Engineer: Which surface of the target does this binder cover?

Analyst: The target is a capsid cement protein from Desulfosarcina, or possibly one domain of it. Its covered face has a greasy strand patch (L7, L9, V10, L23, I40), polar edges (S25, G26, Q38) and two acidic side chains, E27 and D52. Loop residues M5, D6, P39, V58, N59, Y120 and T121 surround it. The binder is a 64-residue minibinder. Helix 1 and helix 2 do most of the covering, helped by the loop around W40.

Engineer: Here are the starting sequences.
Target: MQQRMDLNLVAGSALANHRLLKLSSGEAVYNTETSTDQPIGVSKLNVDVGGDVSIEPVNKPGTVEICAAGAISQDADVYAADDGKIQALPASAGTYRKIGIAMKAASGDGSIIEVLPYGYTDTTTVT
Starting binder: MYSLVEALQRLQEQGYSSEELRKFAELWERMAKENGSGEWYEMSEEEMEELLRELEEEIEEEES

Computed backbone of the complex, before any changes:
């Protein structure tokens, strides 16, 4: 019954696999670093604009694989980054949306790591 | 209370099409703008029912 748990939405832009998604005008697009974005899940495939994207929802049990925007330590909290990626908590002042916990380290931008979704209704403010 | 994800999952399980889910998501976005403060928005049962009524009205209008 795995298909019943996945969401299927229209892609609002070309989407790569393993990217965190949000809605824009009812269509799935990359989530961003903007803390007011509400992520819905993670893409399961590459899809062209207008295609159907299968999405692992953020509320599913277990881990989900997400592309990192930079280096992340194992067991670190991870936060939303641009282009549907995740990152360690930035040092720059700002408010950042928590996504979950890295189950393994990411070596840099482009690394795909398992993340346990957790705390994604919360933000962290760096002053 | 329903997050957007929970609402979409429920509608998908009830047989709504991807196009109907897209329309629901547009209505949700409007409600979130009206009621949200830039924080995580979740809707009450009443808000969910209201969005469903609006969705059904849009579906009926397109079928006319």
């Amino acid at each position: 019954m795995q298909q019943r748990m996945d969401l299927n939405l229209v892609a609002g832009s070309a989407l790569a696999n393993h990217r965190l998604l949000k809605l824009s005008s009812g269509e799935a697009v990359y989530n961003t670093e903007t803390s007011t974005d509400q992520p819905i899940g993670v893409s399961k495939l590459n899809v062209d604009v207008g295609g159907d994207v299968s999405i692992e929802p953020v509320n599913k049990p277990g881990t989900v694989e997400i592309c990192a925007a930079g280096a992340i330590s194992q067991d670190a909290d991870v936060y939303a980054a641009d282009d549907g990626k995740i990152q360690a908590l930035p040092a720059s002042a700002g408010t950042y949306r928590k996504i979950g916990i890295a189950m393994k380290a990411a070596s840099g931008d482009g690394s795909i790591i398992e993340v346990l979704p957790y705390g994604y209704t919360d933000t962290t403010t760096v002053t | 209370m329903y997050s957007l994800v929970e609402a979409l999952q429920r509608l998908q399980e009830q047989g709504y099409s991807s196009e109907e889910l897209r329309k629901f998501a547009e209505l949700w976005e409007r409600m979130a703008k009206e009621n949200g403060s830039g924080e995580w928005y979740e809707m009450s049962e009443e808000e969910m029912e209201e969005l469903l009524r609006e969705l059904e009205e849009e579906i009926e209008e397109e079928e006319s």

Analyst: Every structure here is modelled, and each verdict on binding is a computed one, not a laboratory measurement.

Engineer: Would you be able to tell me whether L21V + E29Y, both on helix 2, damages the interface between this binder and the target?

Analyst: Yes, binding is predicted to suffer, so the best design so far stays as it was. L21 packs on the target's L9, and the smaller V21 hardly reaches it. E29's side chain bonds to the backbone of the target's S24, S25 and G26. Y29 keeps only L23, plus one bond to its backbone. Losing those polar bonds may matter, but the edits came together.

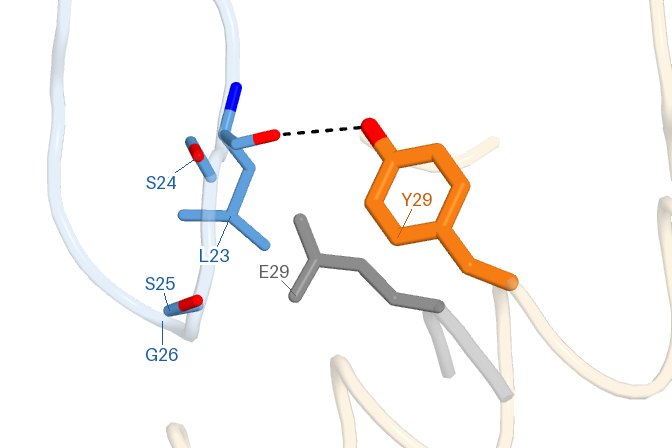
E29Y in close-up, with the old side chain gray, the new one orange, and target residues L23, S24, S25 and G26 blue. Dashes in these pictures mark polar contacts in a single prediction; the discussion ignores those that don't recur across predictions.

Engineer: Does L4Q on helix 1, with E39L in the loop, hurt the binder's binding?

Analyst: No, binding is predicted to be essentially unchanged, and neither edit is carried forward. L4 packs on the target's L23 and I40; Q4 keeps only L23. E39 grazes Q38, while L39 packs on it and adds a backbone hydrogen bond. Perhaps the gain at 39 offsets the loss at 4, though other contacts shift too.

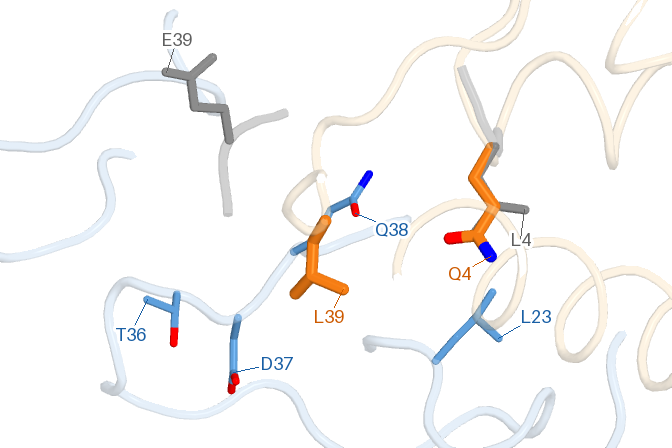
L4Q and E39L, the old binder laid onto the new pose, with target residues L23, T36, D37 and Q38.

Engineer: Does Q9R + A25S bring about stronger binding than that of the best design so far?

Analyst: No, binding is predicted to weaken greatly, so the design is dropped. Q9, on helix 1, packs on the target's L7 and P57 and hydrogen-bonds to N59. A25, on helix 2, packs on L23 and G26. With both edits the model finds no binding arrangement it trusts, so there are no new contacts to read. A charged arginine beside L7 and P57 is a plausible problem.

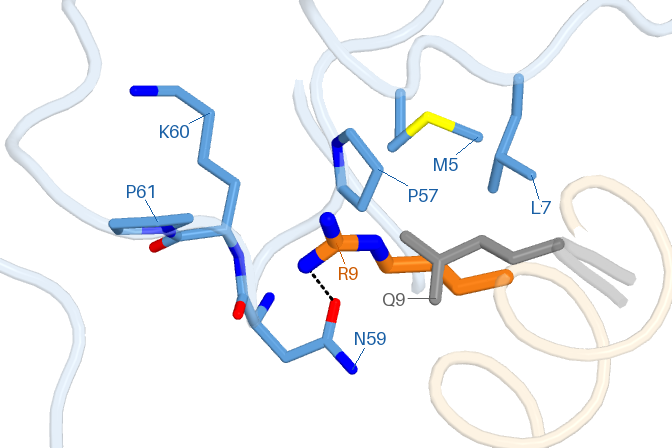
Q9R in close-up, with target residues M5, L7, P57, N59, K60 and P61.

Engineer: Give a verdict on E6M + A25S: tighter, looser, or same binding?

Analyst: Looser, by prediction, so the best design so far stands. Residue 6, on helix 1, merely grazes the target's N59 before and after. S25 keeps G26 but loses L23, and W28 on helix 2 lets go of Q38. Serine is more polar than alanine, which probably suits greasy L23 less well.

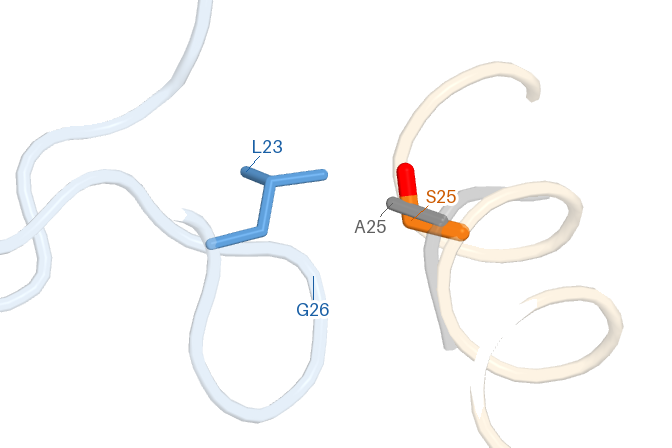
A25S in close-up, with target residues L23 and G26.

Engineer: What is the expected affinity change for the Q9M + A25I variant?

Analyst: An increase is predicted, and both edits carry forward. M9 packs on the target's M5, D6 and L7, giving up P57 and the bond to N59. I25 keeps L23 and G26 and adds L9. Nearby, S18 gains L9 and a hydrogen bond to D52, although L4 and W28 lose packing. Larger nonpolar side chains probably suit this greasy patch; the two edits' shares can't be separated.

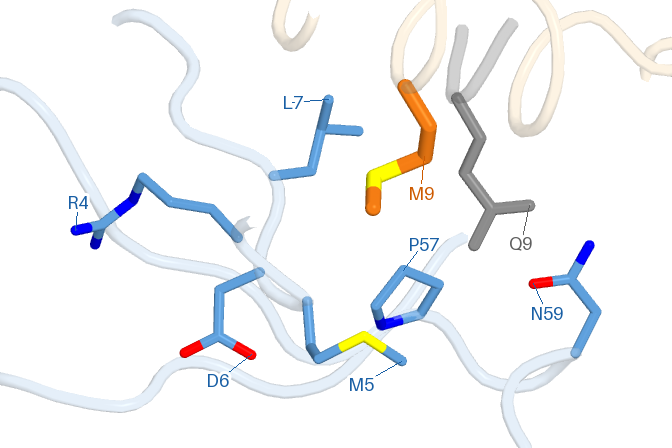
Q9M in close-up, with target residues R4, M5, D6, L7, P57 and N59.

Engineer: Would L4N + E29Q, one edit on each of the two main helices, damage the interface between this binder and the target?

Analyst: Yes, binding is predicted to suffer badly, and the best design so far is kept. L4 now only brushes the target's L23, whereas E29 packs on S25 and bonds to the backbone of S25 and G26. No dependable pose emerges for the variant. E29Q removes a negative charge and L4N puts a polar group near L23; either could contribute.

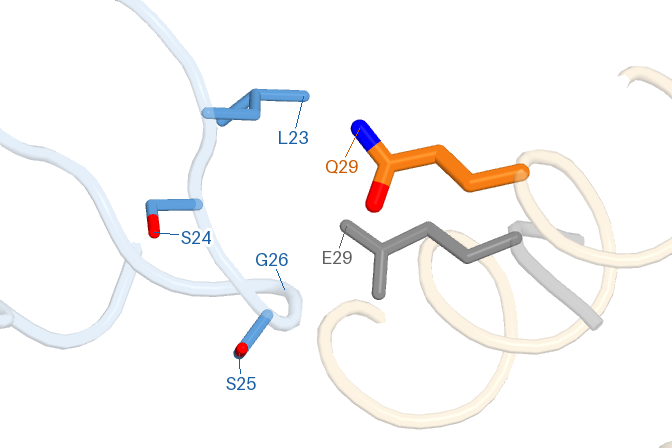
E29Q in close-up, with target residues L23, S24, S25 and G26.

Engineer: Does E29F + W40T hurt the binder's binding?

Analyst: Yes, it is predicted to hurt binding severely, so neither edit is kept. W40, in the loop, packs on the target's Q38, P39, R97, Y120 and T121, and its backbone bonds to Q38. E29 makes the polar contacts just described. The modelled complex is no longer reliable. Threonine is far smaller than tryptophan and has no aromatic ring, so much of that loop packing would probably go.

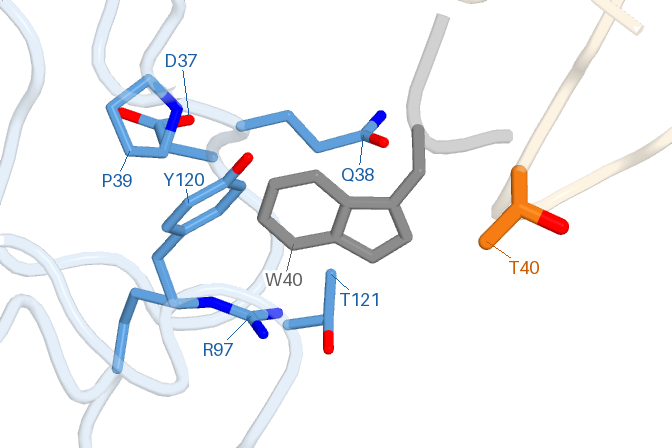
W40T, the variant laid onto the earlier design's pose, with target residues D37, Q38, P39, R97, Y120 and T121.

Engineer: Does E13A on helix 1, with S18K on helix 2, bring about stronger binding than that of the best design so far?

Analyst: No, binding is predicted to weaken, and the edits are dropped. E13 has only a faint touch on the target's Q3, and A13 has no steady contact. S18 packs on L9 and hydrogen-bonds to D52. K18 forms a salt bridge with D52 and packs on V10, but leaves L9. The new charge pair doesn't rescue the design, and the contacts don't fully explain why.

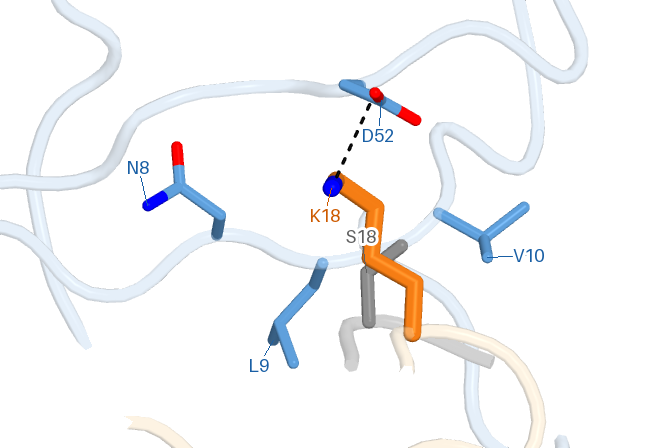
S18K in close-up, with target residues N8, L9, V10 and D52.

Engineer: Give a verdict on L4N + Q12P, both on helix 1: tighter, looser, or same binding?

Analyst: Much looser, according to the prediction, so the best design so far remains. Q12's side chain bonds to the backbone of the target's D6 and N8 and to N8's side chain, and it packs on L7. The variant has no trustworthy pose. Proline lacks glutamine's amide side chain and tends to disrupt helices, a likely reason, though L4N may share the blame.

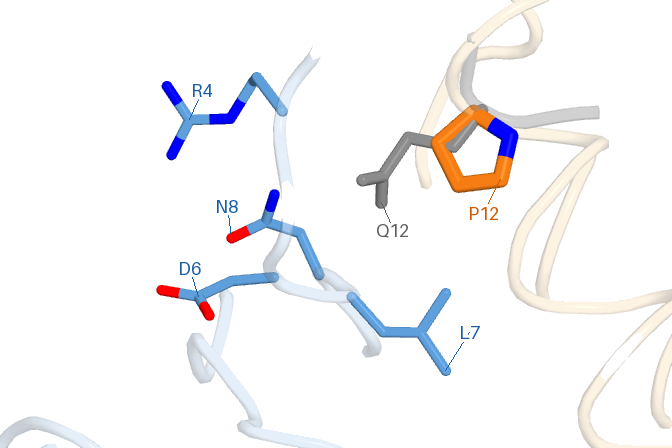
Q12P, the variant laid onto the earlier design's pose, with target residues R4, D6, L7 and N8.

Engineer: What is the expected affinity change for the Q12D + E13L variant?

Analyst: A large decrease is predicted, and neither edit is carried forward. Q12 has the same bonds to D6 and N8 at stake, while E13 only skims Q3. Again the model can't place the binder with confidence. D12 is shorter and negatively charged, and the target's D6 is also negative, so repulsion is possible.

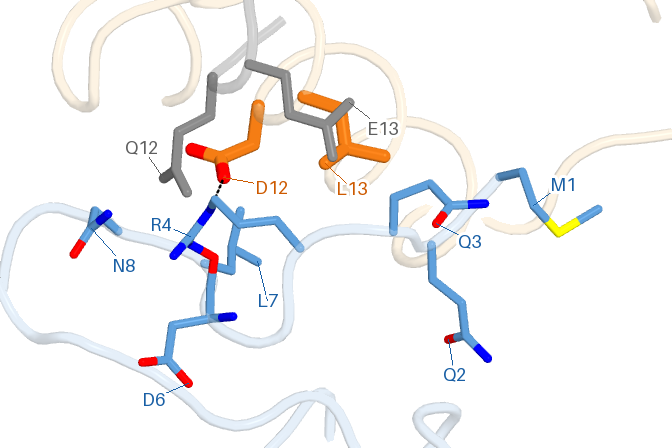
Q12D and E13L in close-up, with target residues M1, Q2, Q3, R4, D6, L7 and N8.

Engineer: Would you be able to tell me whether R22N on helix 2, with E39Q in the loop, damages the interface?

Analyst: Yes, binding is predicted to suffer heavily, so the best design so far is unchanged. R22 packs on the target's V10, G26 and E27 and forms a salt bridge with E27. N22 keeps only V10. Q39 gains contacts with L23 and Q38, but neighboring Y41 loses its own contacts with both. Asparagine is uncharged and can't replace the salt bridge, probably part of the cost.

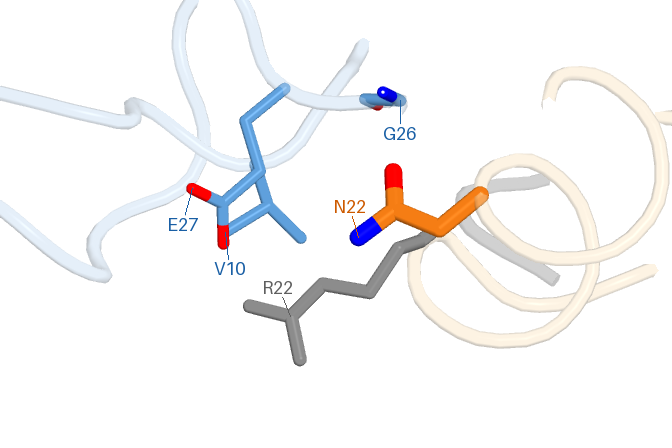
R22N in close-up, with target residues V10, G26 and E27.

Engineer: Does E19K + R22V, both on helix 2, hurt the binder's binding?

Analyst: Yes, the prediction is weaker binding, and both edits are dropped. Residue 19 just grazes the target's V10 either way. V22 keeps V10 and G26 but loses E27 and its salt bridge, and E29 loses its contacts with S25 and G26. Valine has no charge to pair with E27, which fits the result.

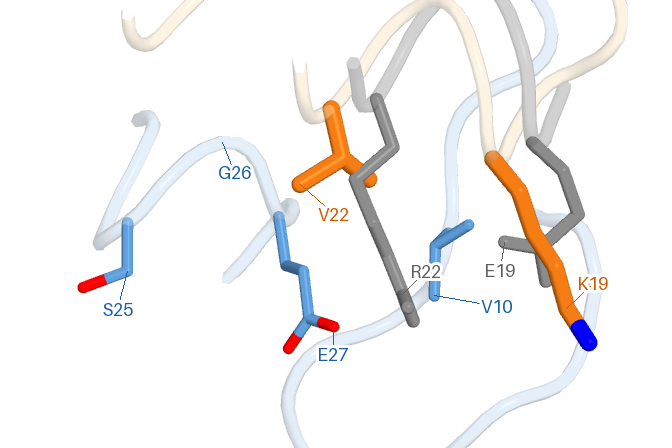
R22V and E19K in close-up, with target residues V10, S25, G26 and E27.

Engineer: Does L8D on helix 1, with E19Q on helix 2, bring about stronger binding than that of the best design so far?

Analyst: No, binding is predicted to weaken greatly, so the design goes no further. L8 packs on the target's L7, while E19 only brushes V10. The variant's pose can't be relied on. Putting a charged aspartate against greasy L7 is the likelier trouble, though the edits weren't separated.

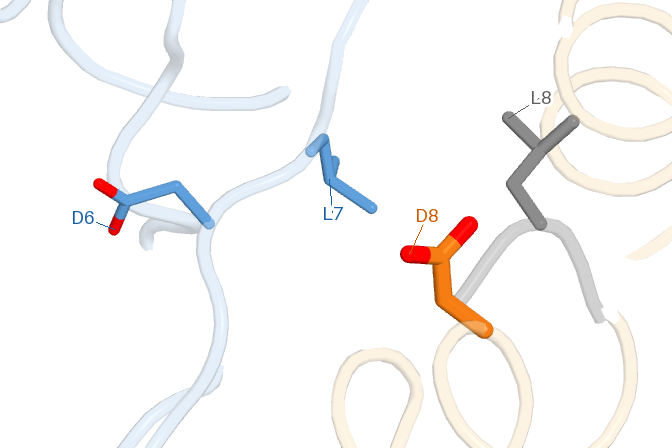
L8D in close-up, with target residues D6 and L7.

Engineer: Give a verdict on E19R on helix 2 with E63Q on helix 3: tighter, looser, or same binding?

Analyst: Tighter, as predicted, and both edits carry forward. Yet R19 grazes the target's V10 just as E19 did, and residue 63 has no steady contact before or after. The contacts don't explain the gain. The edits make the binder less negative, but whether that is the cause remains open.

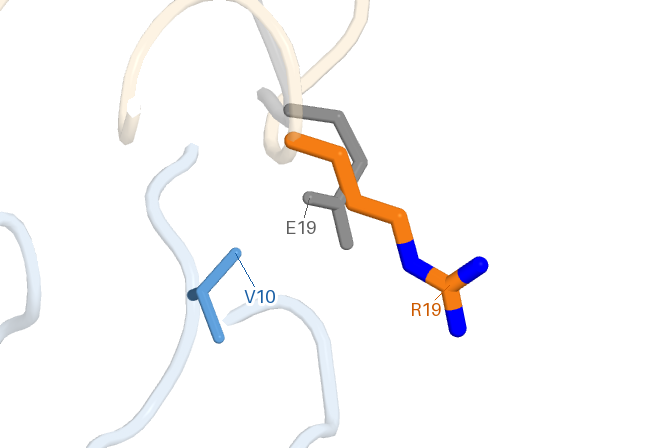
E19R in close-up, with target residue V10.

Engineer: What is the expected affinity change for the E26V + E39I variant?

Analyst: An increase is predicted, and both edits join the best design so far. On helix 2, E26 skims the target's S25 and G26, while V26 packs on S25. In the loop, E39 barely meets Q38; I39 packs on L23, Q38 and I40 and adds a backbone bond to Q38. W40 swaps Q38, P39 and R97 for V58 and N59. Replacing a charge with a greasy side chain near L23 and I40 probably helps.

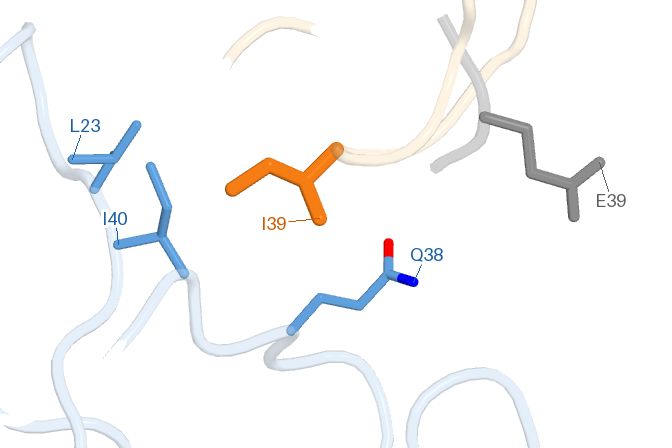
E39I, the old binder laid onto the new pose, with target residues L23, Q38 and I40.

Engineer: Would R22N + I39V damage the interface between this binder and the target?

Analyst: Yes, binding is predicted to suffer, so R22 and I39 stay. N22 keeps the target's G26 but loses V10, E27 and the salt bridge. V39 holds Q38 and I40 but not L23. Both replacements are smaller, and asparagine also lacks the charge; either edit could be responsible.

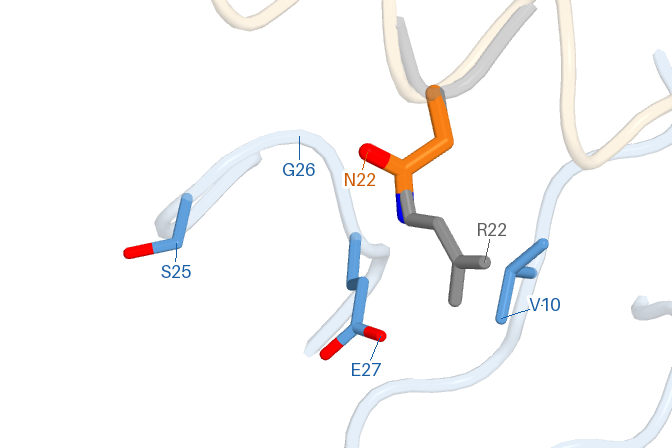
R22N in close-up, with target residues V10, S25, G26 and E27.

Engineer: Does R22K + I39Q hurt the binder's binding?

Analyst: Yes, weaker binding is predicted, and the best design so far holds. K22 keeps every listed contact of R22, including the salt bridge with the target's E27. Q39 keeps Q38 but loses L23 and I40, and W40 leaves V58 and N59 for Q38. That points toward polar Q39 as the weaker fit, without clearing K22.

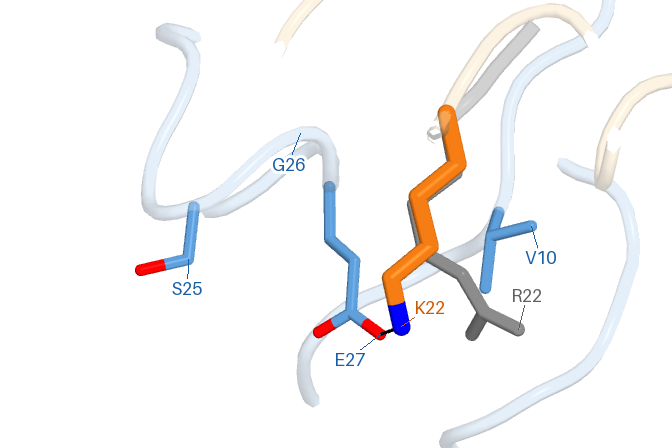
R22K in close-up, with target residues V10, S25, G26 and E27.

Engineer: Does L8F on helix 1, with R19Y on helix 2, bring about stronger binding than that of the best design so far?

Analyst: No, binding is predicted to weaken greatly, and neither edit is kept. F8 packs on the target's L7, N8 and L9, more than L8 does. But S18 and L21 lose L9, I39 loses L23, and Y19 has no steady contact. The bulkier ring may displace its neighbors, so added local contact doesn't mean a better interface.

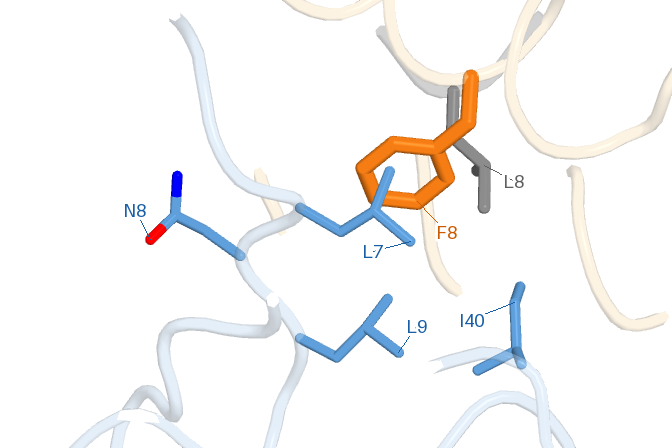
L8F in close-up, with target residues L7, N8, L9 and I40.

Engineer: Where does that leave the best design?

Analyst: It carries Q9M, E19R, A25I, E26V, E39I and E63Q, and is predicted to bind far better than the start, with a confident modelled interface.
Final binder: MYSLVEALMRLQEQGYSSRELRKFIVLWERMAKENGSGIWYEMSEEEMEELLRELEEEIEEEQS

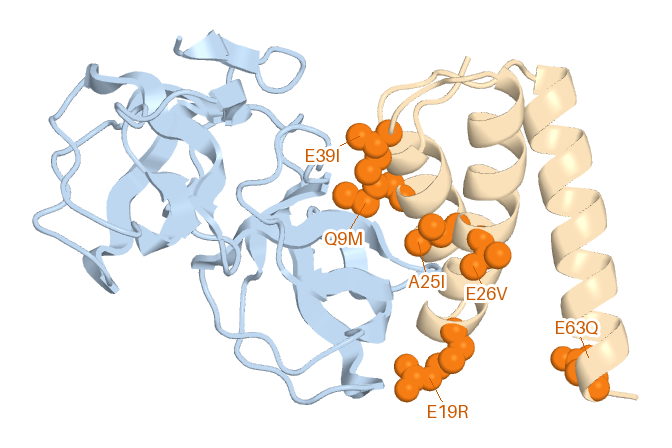
The whole final complex, target pale blue and binder pale orange, with side chains that differ from the start as orange spheres.

Engineer: What does this target want from a binder?

Analyst: The predictions favor fitted, greasy side chains over its strand patch. On helix 1, that means L8 on the target's L7 and M9 across M5, D6, L7 and P57. On helix 2, L21 and I25 cover L9, and I25 also reaches L23 and G26. In the loop, I39 sits on L23, Q38 and I40. Polar or charged replacements at 8, 9 and 25 appear only in weaker designs, as does glutamine at 39. Size matters too: L8F also fares badly.

Polar partners belong at particular spots. The predictions favor keeping Q12 for the backbone of D6 and N8, S18 for D52, and R22 for E27. They also favor retaining E29, since tyrosine, glutamine and phenylalanine there all come with losses, and W40 for its broad contact with the loops, including Y120 and T121.

Avoid proline or aspartate at 12, and don't expect a new salt bridge to pay for lost packing, as S18K suggests. Because the edits came in pairs, these are leanings for each position, not isolated proofs, and the gain with E19R + E63Q remains unexplained.